The target is a bacterial protein containing a DUF2442 domain. Its binding site is built largely from loops and combines a hydrophobic N-terminus, a group of acidic side chains and an aromatic patch near the C-terminus.

Target sequence: MFLQVTAAKYVNGYKIELSFNDGRHGIADLTDALSGPVFEPLNNESQFSDFRVDEELETIVWATGADMAPEYLYFQAFKDNKELQEQFRQWGYIHQ

The starting design is a minibinder of 91 residues: MSLREKIEEIHEKLKEVGKDPKEILKEIEELEKEIKKLSKEERKELIKEIKRLEKTIERMGKGEQAIIYPEYEPYAEPFEELAEKLEELLQ

Predicted complex (target, then binder):
Amino acid sequence: MFLQVTAAKYVNGYKIELSFNDGRHGIADLTDALSGPVFEPLNNESQFSDFRVDEELETIVWATGADMAPEYLYFQAFKDNKELQEQFRQWGYIHQ
Amino acid sequence: MSLREKIEEIHEKLKEVGKDPKEILKEIEELEKEIKKLSKEERKELIKEIKRLEKTIERMGKGEQAIIYPEYEPYAEPFEELAEKLEELLQ
Repeated sequence: MFLQVTAAKYVNGYKIELSFNDGRHGIADLTDALSGPVFEPLNNESQFSDFRVDEELETIVWATGADMAPEYLYFQAFKDNKELQEQFRQWGYIHQ
Repeated sequence: MSLREKIEEIHEKLKEVGKDPKEILKEIEELEKEIKKLSKEERKELIKEIKRLEKTIERMGKGEQAIIYPEYEPYAEPFEELAEKLEELLQ
């Protein structure tokens, strides 16, 4: 089953409150995720807060056209959740 | 298996480390040819699945997201090319 972002709300700074189709919600802090030509323009809170949930992609899309994988957003929102560490390892976001 | 199931299976493989990028590229190339044989009406029935797959491949092809999929970085150009082919089929 595809992981889906079902809701997203700007918090402050570079933080987004996210809800997923598995019923979990959390806050992703993306401060350290905004590098490279695609994401560097989002190191500006006005640009960073200008996003929407795209129904076809089922993730967030910024007005710049950038998007992130739902799996990456899920990782950032729940990175300290002990029950999810094996999943994050399988996705390659953590190494053990 | 159905074409929908093939799209979903390949998409799941793309999300996990430890898969061979060359093998996945071949699977996507075969899938693109199968999608190309569909009528417009048949593609419309699969449009969400194809768009999601195309976008995931596009992220892999841009290279700037290589820290998410580091083993795929040497294959960024072939993935980007396949993403473009799939995008054309969505028109």

All structures here are computed rather than measured, so every effect on binding should be read as a prediction. Substitutions are always in the binder, and each design is compared with the template, the best design up to that point.

What does R59→N do to the starting design?

It makes a far poorer predicted binder. In helix 3, R59 forms a salt bridge with target D67 and rests against target A69. Asparagine is shorter and neutral, so it probably cannot replace that pairing, though the variant has no reliable modeled pose to inspect.

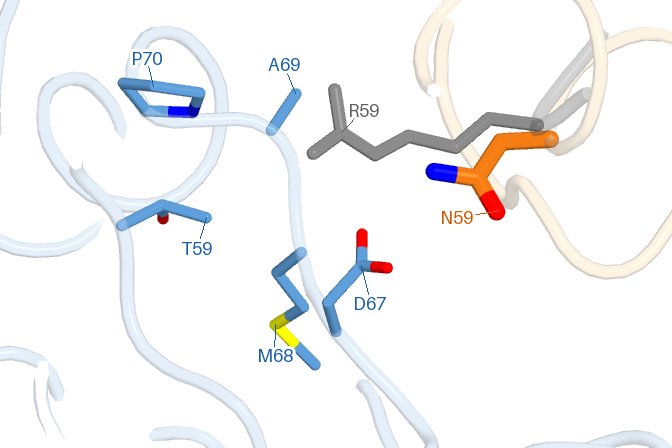
R59→N overlaid on the template's pose, with the old side chain gray, the new one orange and target residues, including D67 and A69, blue. Each close-up shows one of several predicted models, with close polar atoms joined by dashes; the description keeps to bonds found in a majority of the models.

How does I47→R/A66→P fare?

This is a better predicted binder and becomes the template. Neither original residue touched the target consistently. Now R47 pairs with target E56, replacing a salt bridge from binder K51, while the loop residue P66 lies against target A33 and Y72. Binder I67 also meets that tyrosine. Either substitution could account for the gain.

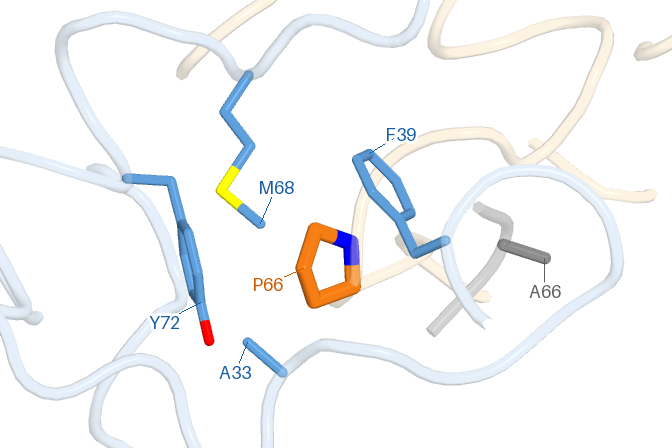
A66→P near target A33 and Y72, with the old binder overlaid on the new pose.

What happens with K15→A?

Predicted binding is about the same, and the template stays. In helix 1, K15 had a salt bridge with target E71, whereas alanine only grazes target Q90 and W91. The charge pair apparently contributes little.

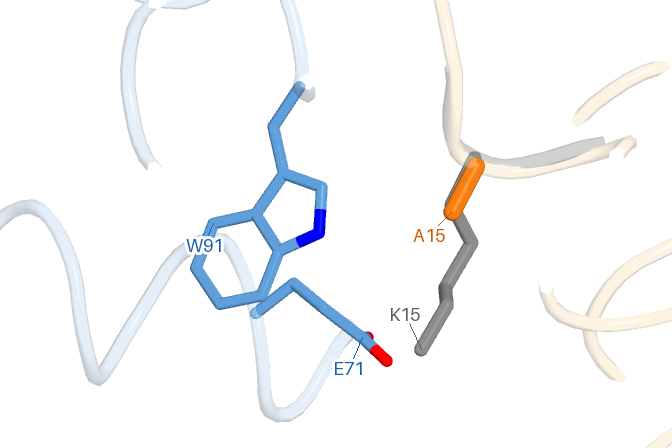
K15→A beside target E71 and W91.

And with K51→H/Q65→M?

The result is a poorer predicted binder. H51 keeps lysine's packing against target E56 and L57 and adds a hydrogen bond to the glutamate. M65 loses glutamine's hydrogen bond to the backbone of target D67 and only brushes target A69. That loss may matter, but the two effects cannot be separated.

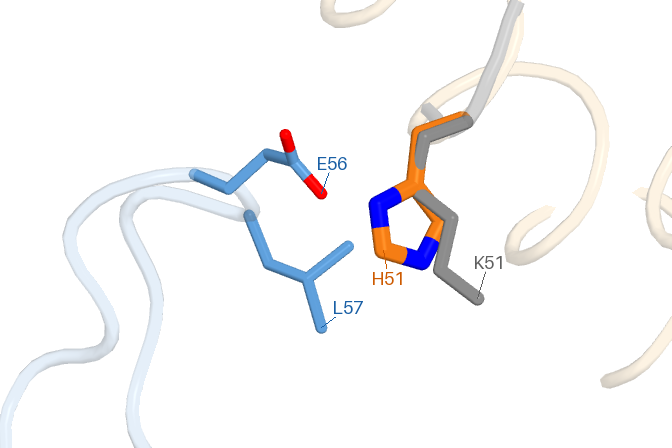
K51→H beside target E56 and L57.

What is the effect of Q65→L/P66→F?

These loop substitutions give a poorer predicted binder. L65 trades the backbone hydrogen bond for contact with target Y72. F66 meets target A69 instead of A33 and Y72, and binder I67 loses the tyrosine too. Greater hydrophobicity does not seem to compensate for the altered fit.

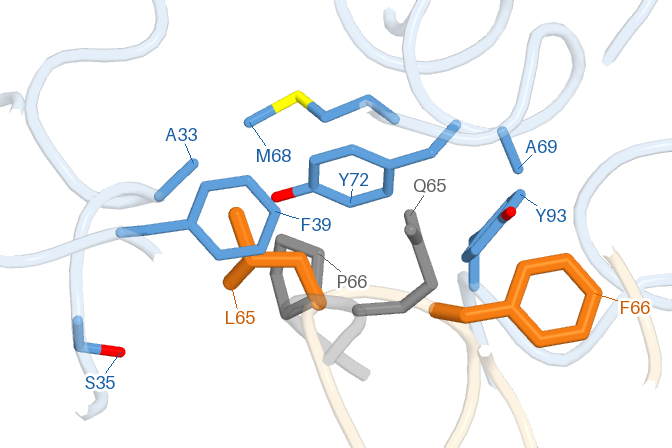
Q65→L/P66→F among target A33, F39, A69 and Y72.

How does K55→G/R59→N compare?

It is a far poorer predicted binder, with no dependable pose. Both original side chains formed salt bridges with target D67, and K55 also lay against target L57. Glycine may destabilize helix 3, but R59→N was already very costly alone.

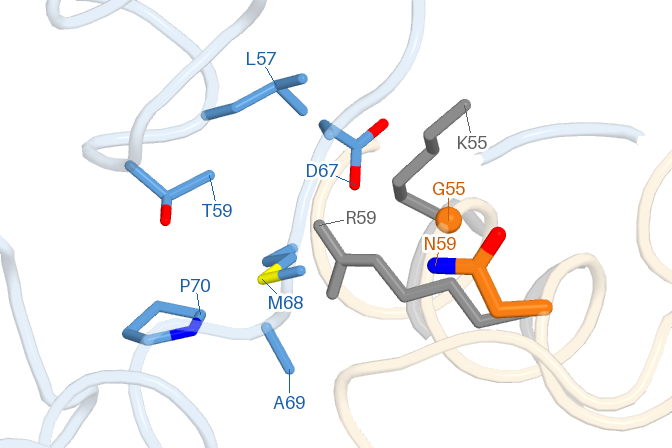
K55→G/R59→N overlaid on the template's pose near target L57, D67 and A69.

What comes of E49→Y/Y69→K?

A better predicted binder results, and both substitutions carry forward. Position 49 still touches target F2, for which an aromatic ring may be a better neighbor than a carboxylate. K69 keeps a hydrogen bond to the backbone of target W91 but gives up tyrosine's packing there. The contacts do not settle which change helps.

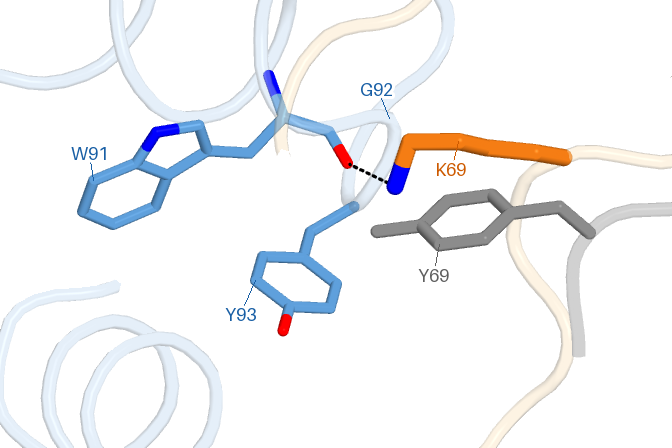
Y69→K beside target W91, G92 and Y93.

Where does V17→Y/R52→I stand?

It is roughly level with the template in predicted binding and is not kept. Y17 preserves the backbone-to-backbone hydrogen bond with target Q90 and reaches target G92 and H95. I52 stays against target F2 but loses arginine's salt bridges to target E58 and E71 and its hydrogen bond to target L3. Those polar links may be dispensable, unless Y17 offsets their loss.

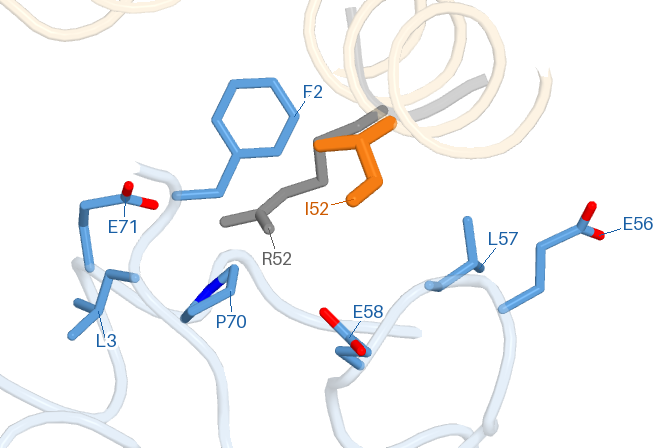
R52→I among target F2, L3, E58 and E71.

What about R52→G/Q65→I?

This design is a far poorer predicted binder. I65 touches target F39, as glutamine does in this template, but G52 has no lasting contact. Unlike isoleucine, glycine gives up the packing on target F2 and tends to loosen helices, which makes it the likelier cause.

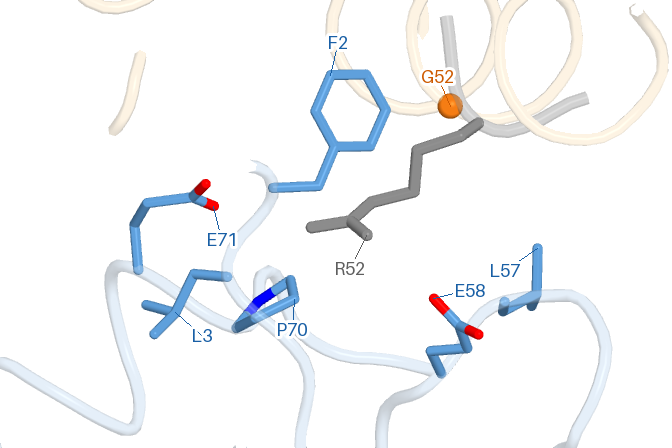
R52→G near target F2, E58 and E71.

What does K15→I do?

It produces a far better predicted binder, which becomes the template. Isoleucine forgoes the salt bridge with target E71, yet still packs against that residue and adds target W91. Since alanine made little difference here, the gain probably comes from a nonpolar side chain large enough to reach the tryptophan.

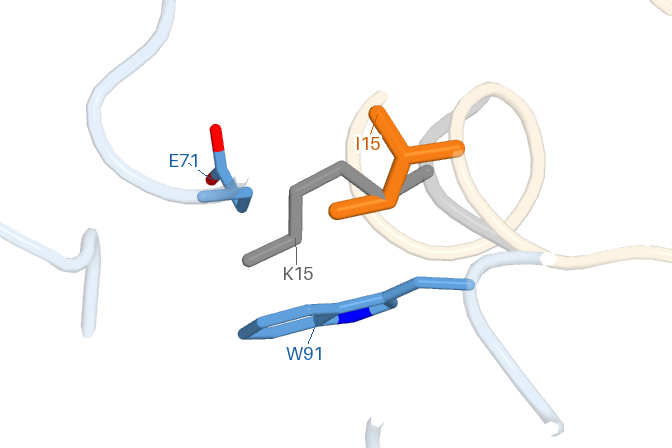
K15→I beside target E71 and W91.

How does Y49→E/R59→K turn out?

The pair yields a poorer predicted binder. E49 still touches target F2, though without an aromatic ring. K59 retains the salt bridge to target D67 and hydrogen bonds to its backbone, but no longer rests on target A69. Reduced packing at either position could be responsible.

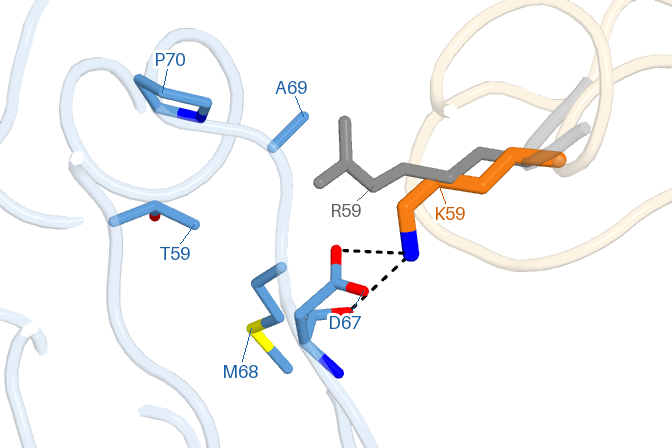
R59→K near target D67 and A69.

What follows from K48→R?

Predicted binding hardly moves, so the template is retained. K48 only skims target E55, E56 and E58, while arginine settles against the last of these in a salt bridge. The added contact brings no clear benefit, perhaps because pairing charges costs them favorable interactions with water.

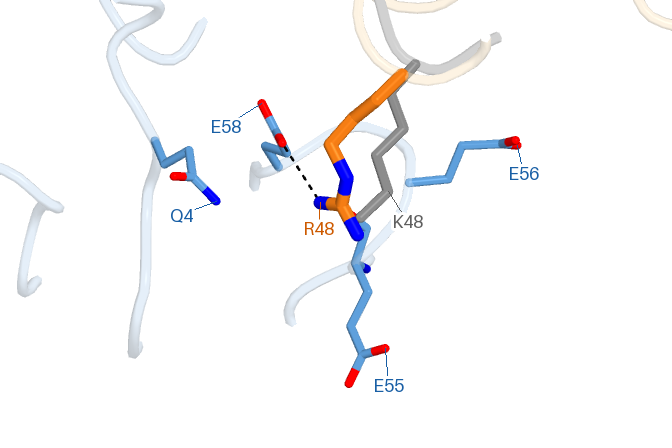
K48→R beside target E55, E56 and E58.

What is the result of R47→L/R59→V?

A far poorer predicted binder emerges. The arginines paired with target E56 and D67, and neither nonpolar replacement holds a contact. Binder K51 takes over the glutamate, and binder Q65 bonds to the aspartate's backbone, but these adjustments apparently fall short.

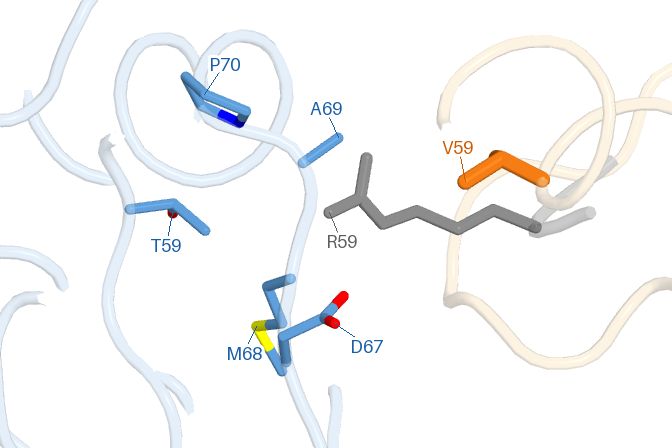
R59→V near target D67 and A69.

How does R52→K/R59→K perform?

It is a far poorer predicted binder, despite conserving charge. K52 keeps target F2 and pairs with target E58, but loses target L3, P70 and E71. K59 again holds target D67 without A69. Side-chain shape seems to matter at one or both positions.

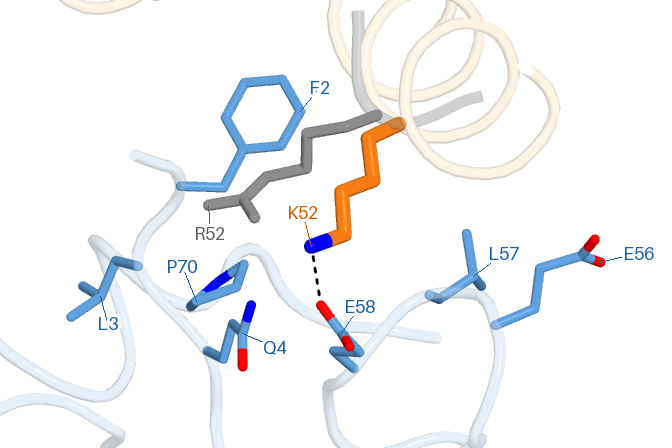
R52→K among target F2, L3, E58 and P70.

What does H11→R/V17→E bring?

It gives a much poorer predicted binder. Position 11 leaves target F2 to pair with target E71, while binder R52 loses that glutamate and target P70. E17 keeps the backbone bond to target Q90, but its packing moves to target G92. New contacts, including binder E12 with target M1, do not appear to compensate, and either substitution could be at fault.

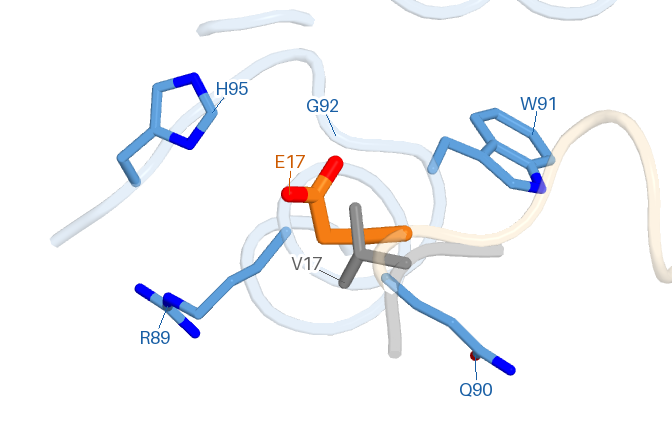
V17→E near target Q90, W91 and G92.

And R59→K/Q65→G?

This is also a far poorer predicted binder. K59 preserves the salt bridge to target D67 but loses target A69. Q65 lay against target F39 and Y72, whereas glycine scarcely reaches the phenylalanine. Lost packing and a more flexible loop may both contribute.

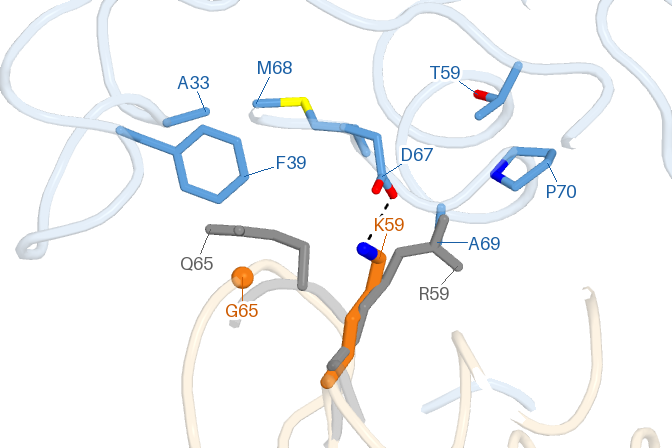
R59→K/Q65→G near target F39, D67 and A69.

What happens with H11→Y/R59→E?

The design is a far poorer predicted binder, and its pose shifts. Y11 loses histidine's contact with target F2 and only brushes target E71. E59 puts a negative charge near target D67, probably turning attraction into repulsion, though its effect is not isolated.

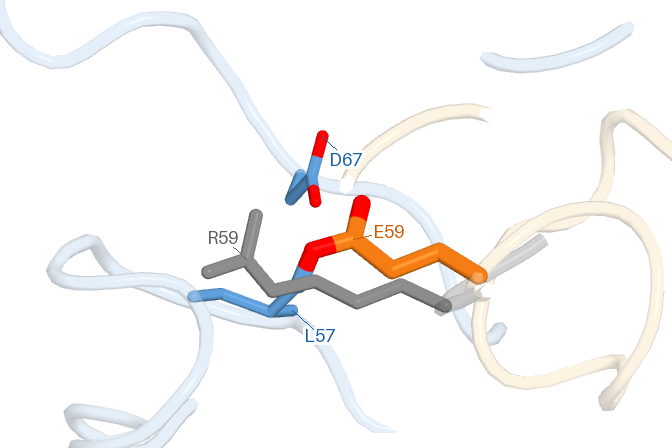
R59→E near target L57 and D67, with the old binder overlaid on the new pose.

How does R52→H compare?

It is about as good a predicted binder as the template, which stays in place. Histidine loses arginine's links to target L3, P70 and E71 but keeps target F2. It also packs against target L57 and E58 and hydrogen bonds to the backbone of target E56 and L57. A full positive charge therefore seems unnecessary here.

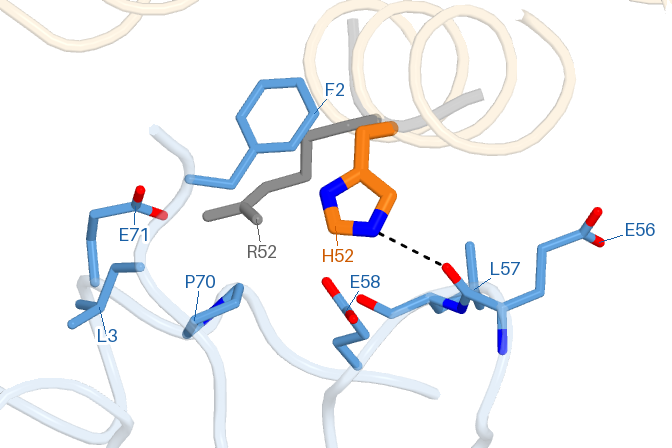
R52→H among target F2, E56, L57 and E58.

What does E64→D do?

Predicted binding is essentially unchanged, and the substitution is not adopted. The shorter loop side chain keeps target V38 but loses target F39. Elsewhere, binder I7 reaches target F2, and target E71 exchanges binder R52 for H11 as a partner. These shifts may balance out.

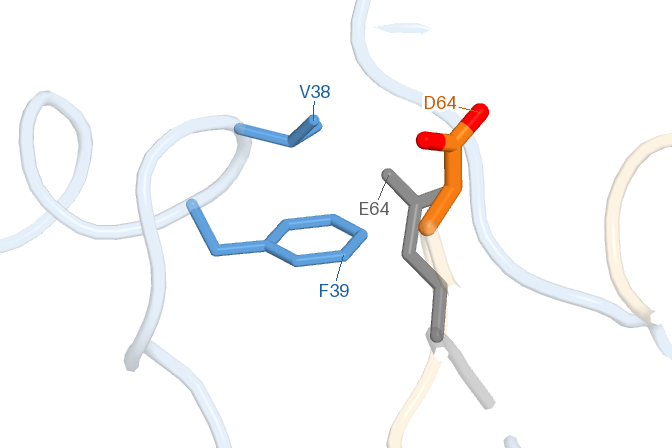
E64→D beside target V38 and F39.

Which design is best overall?

It carries K15→I/I47→R/E49→Y/A66→P/Y69→K and is a far better predicted binder than the start, with a confidently modeled interface.

Its sequence is: MSLREKIEEIHEKLIEVGKDPKEILKEIEELEKEIKKLSKEERKELRKYIKRLEKTIERMGKGEQPIIKPEYEPYAEPFEELAEKLEELLQ

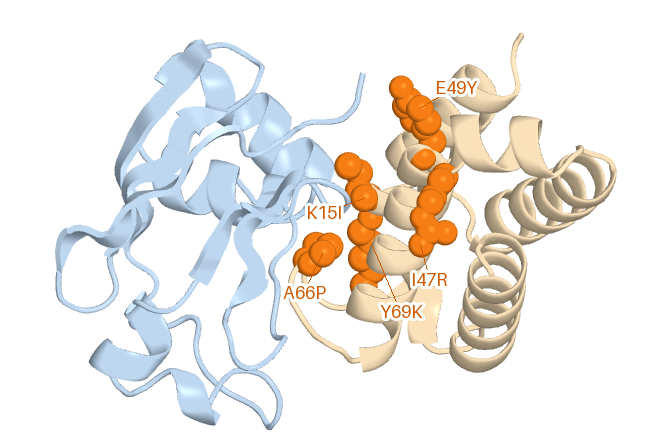
The final complex, with the target pale blue, the binder pale orange and side chains that differ from the start as orange spheres.

What does this target want from a binder?

The predictions favor positive side chains on helix 3 facing the acidic loops, with binder R47 at target E56 and binder K55 and R59 at target D67. The case is strongest for R59, which combines charge with packing on target A69. Every design replacing it fares worse, although only asparagine is tested alone.

They also favor covering the target's aromatic residues. Isoleucine at binder position 15, against target W91, gives the clearest gain. Binder E8, H11, Y49 and R52 surround target F2, and position 52 appears to need a well-fitting side chain more than a charge. In the loops, binder V17 bonds to target Q90 through its backbone, while binder E64, Q65 and P66 cover target V38, F39, Y72 and Y93.

The models argue against a short or acidic residue at binder position 59 and, less certainly because the changes come in pairs, against glycine at 52 or replacing H11 or Q65. An extra salt bridge alone need not improve predicted binding, so charge is best placed where the side chain's shape also fits.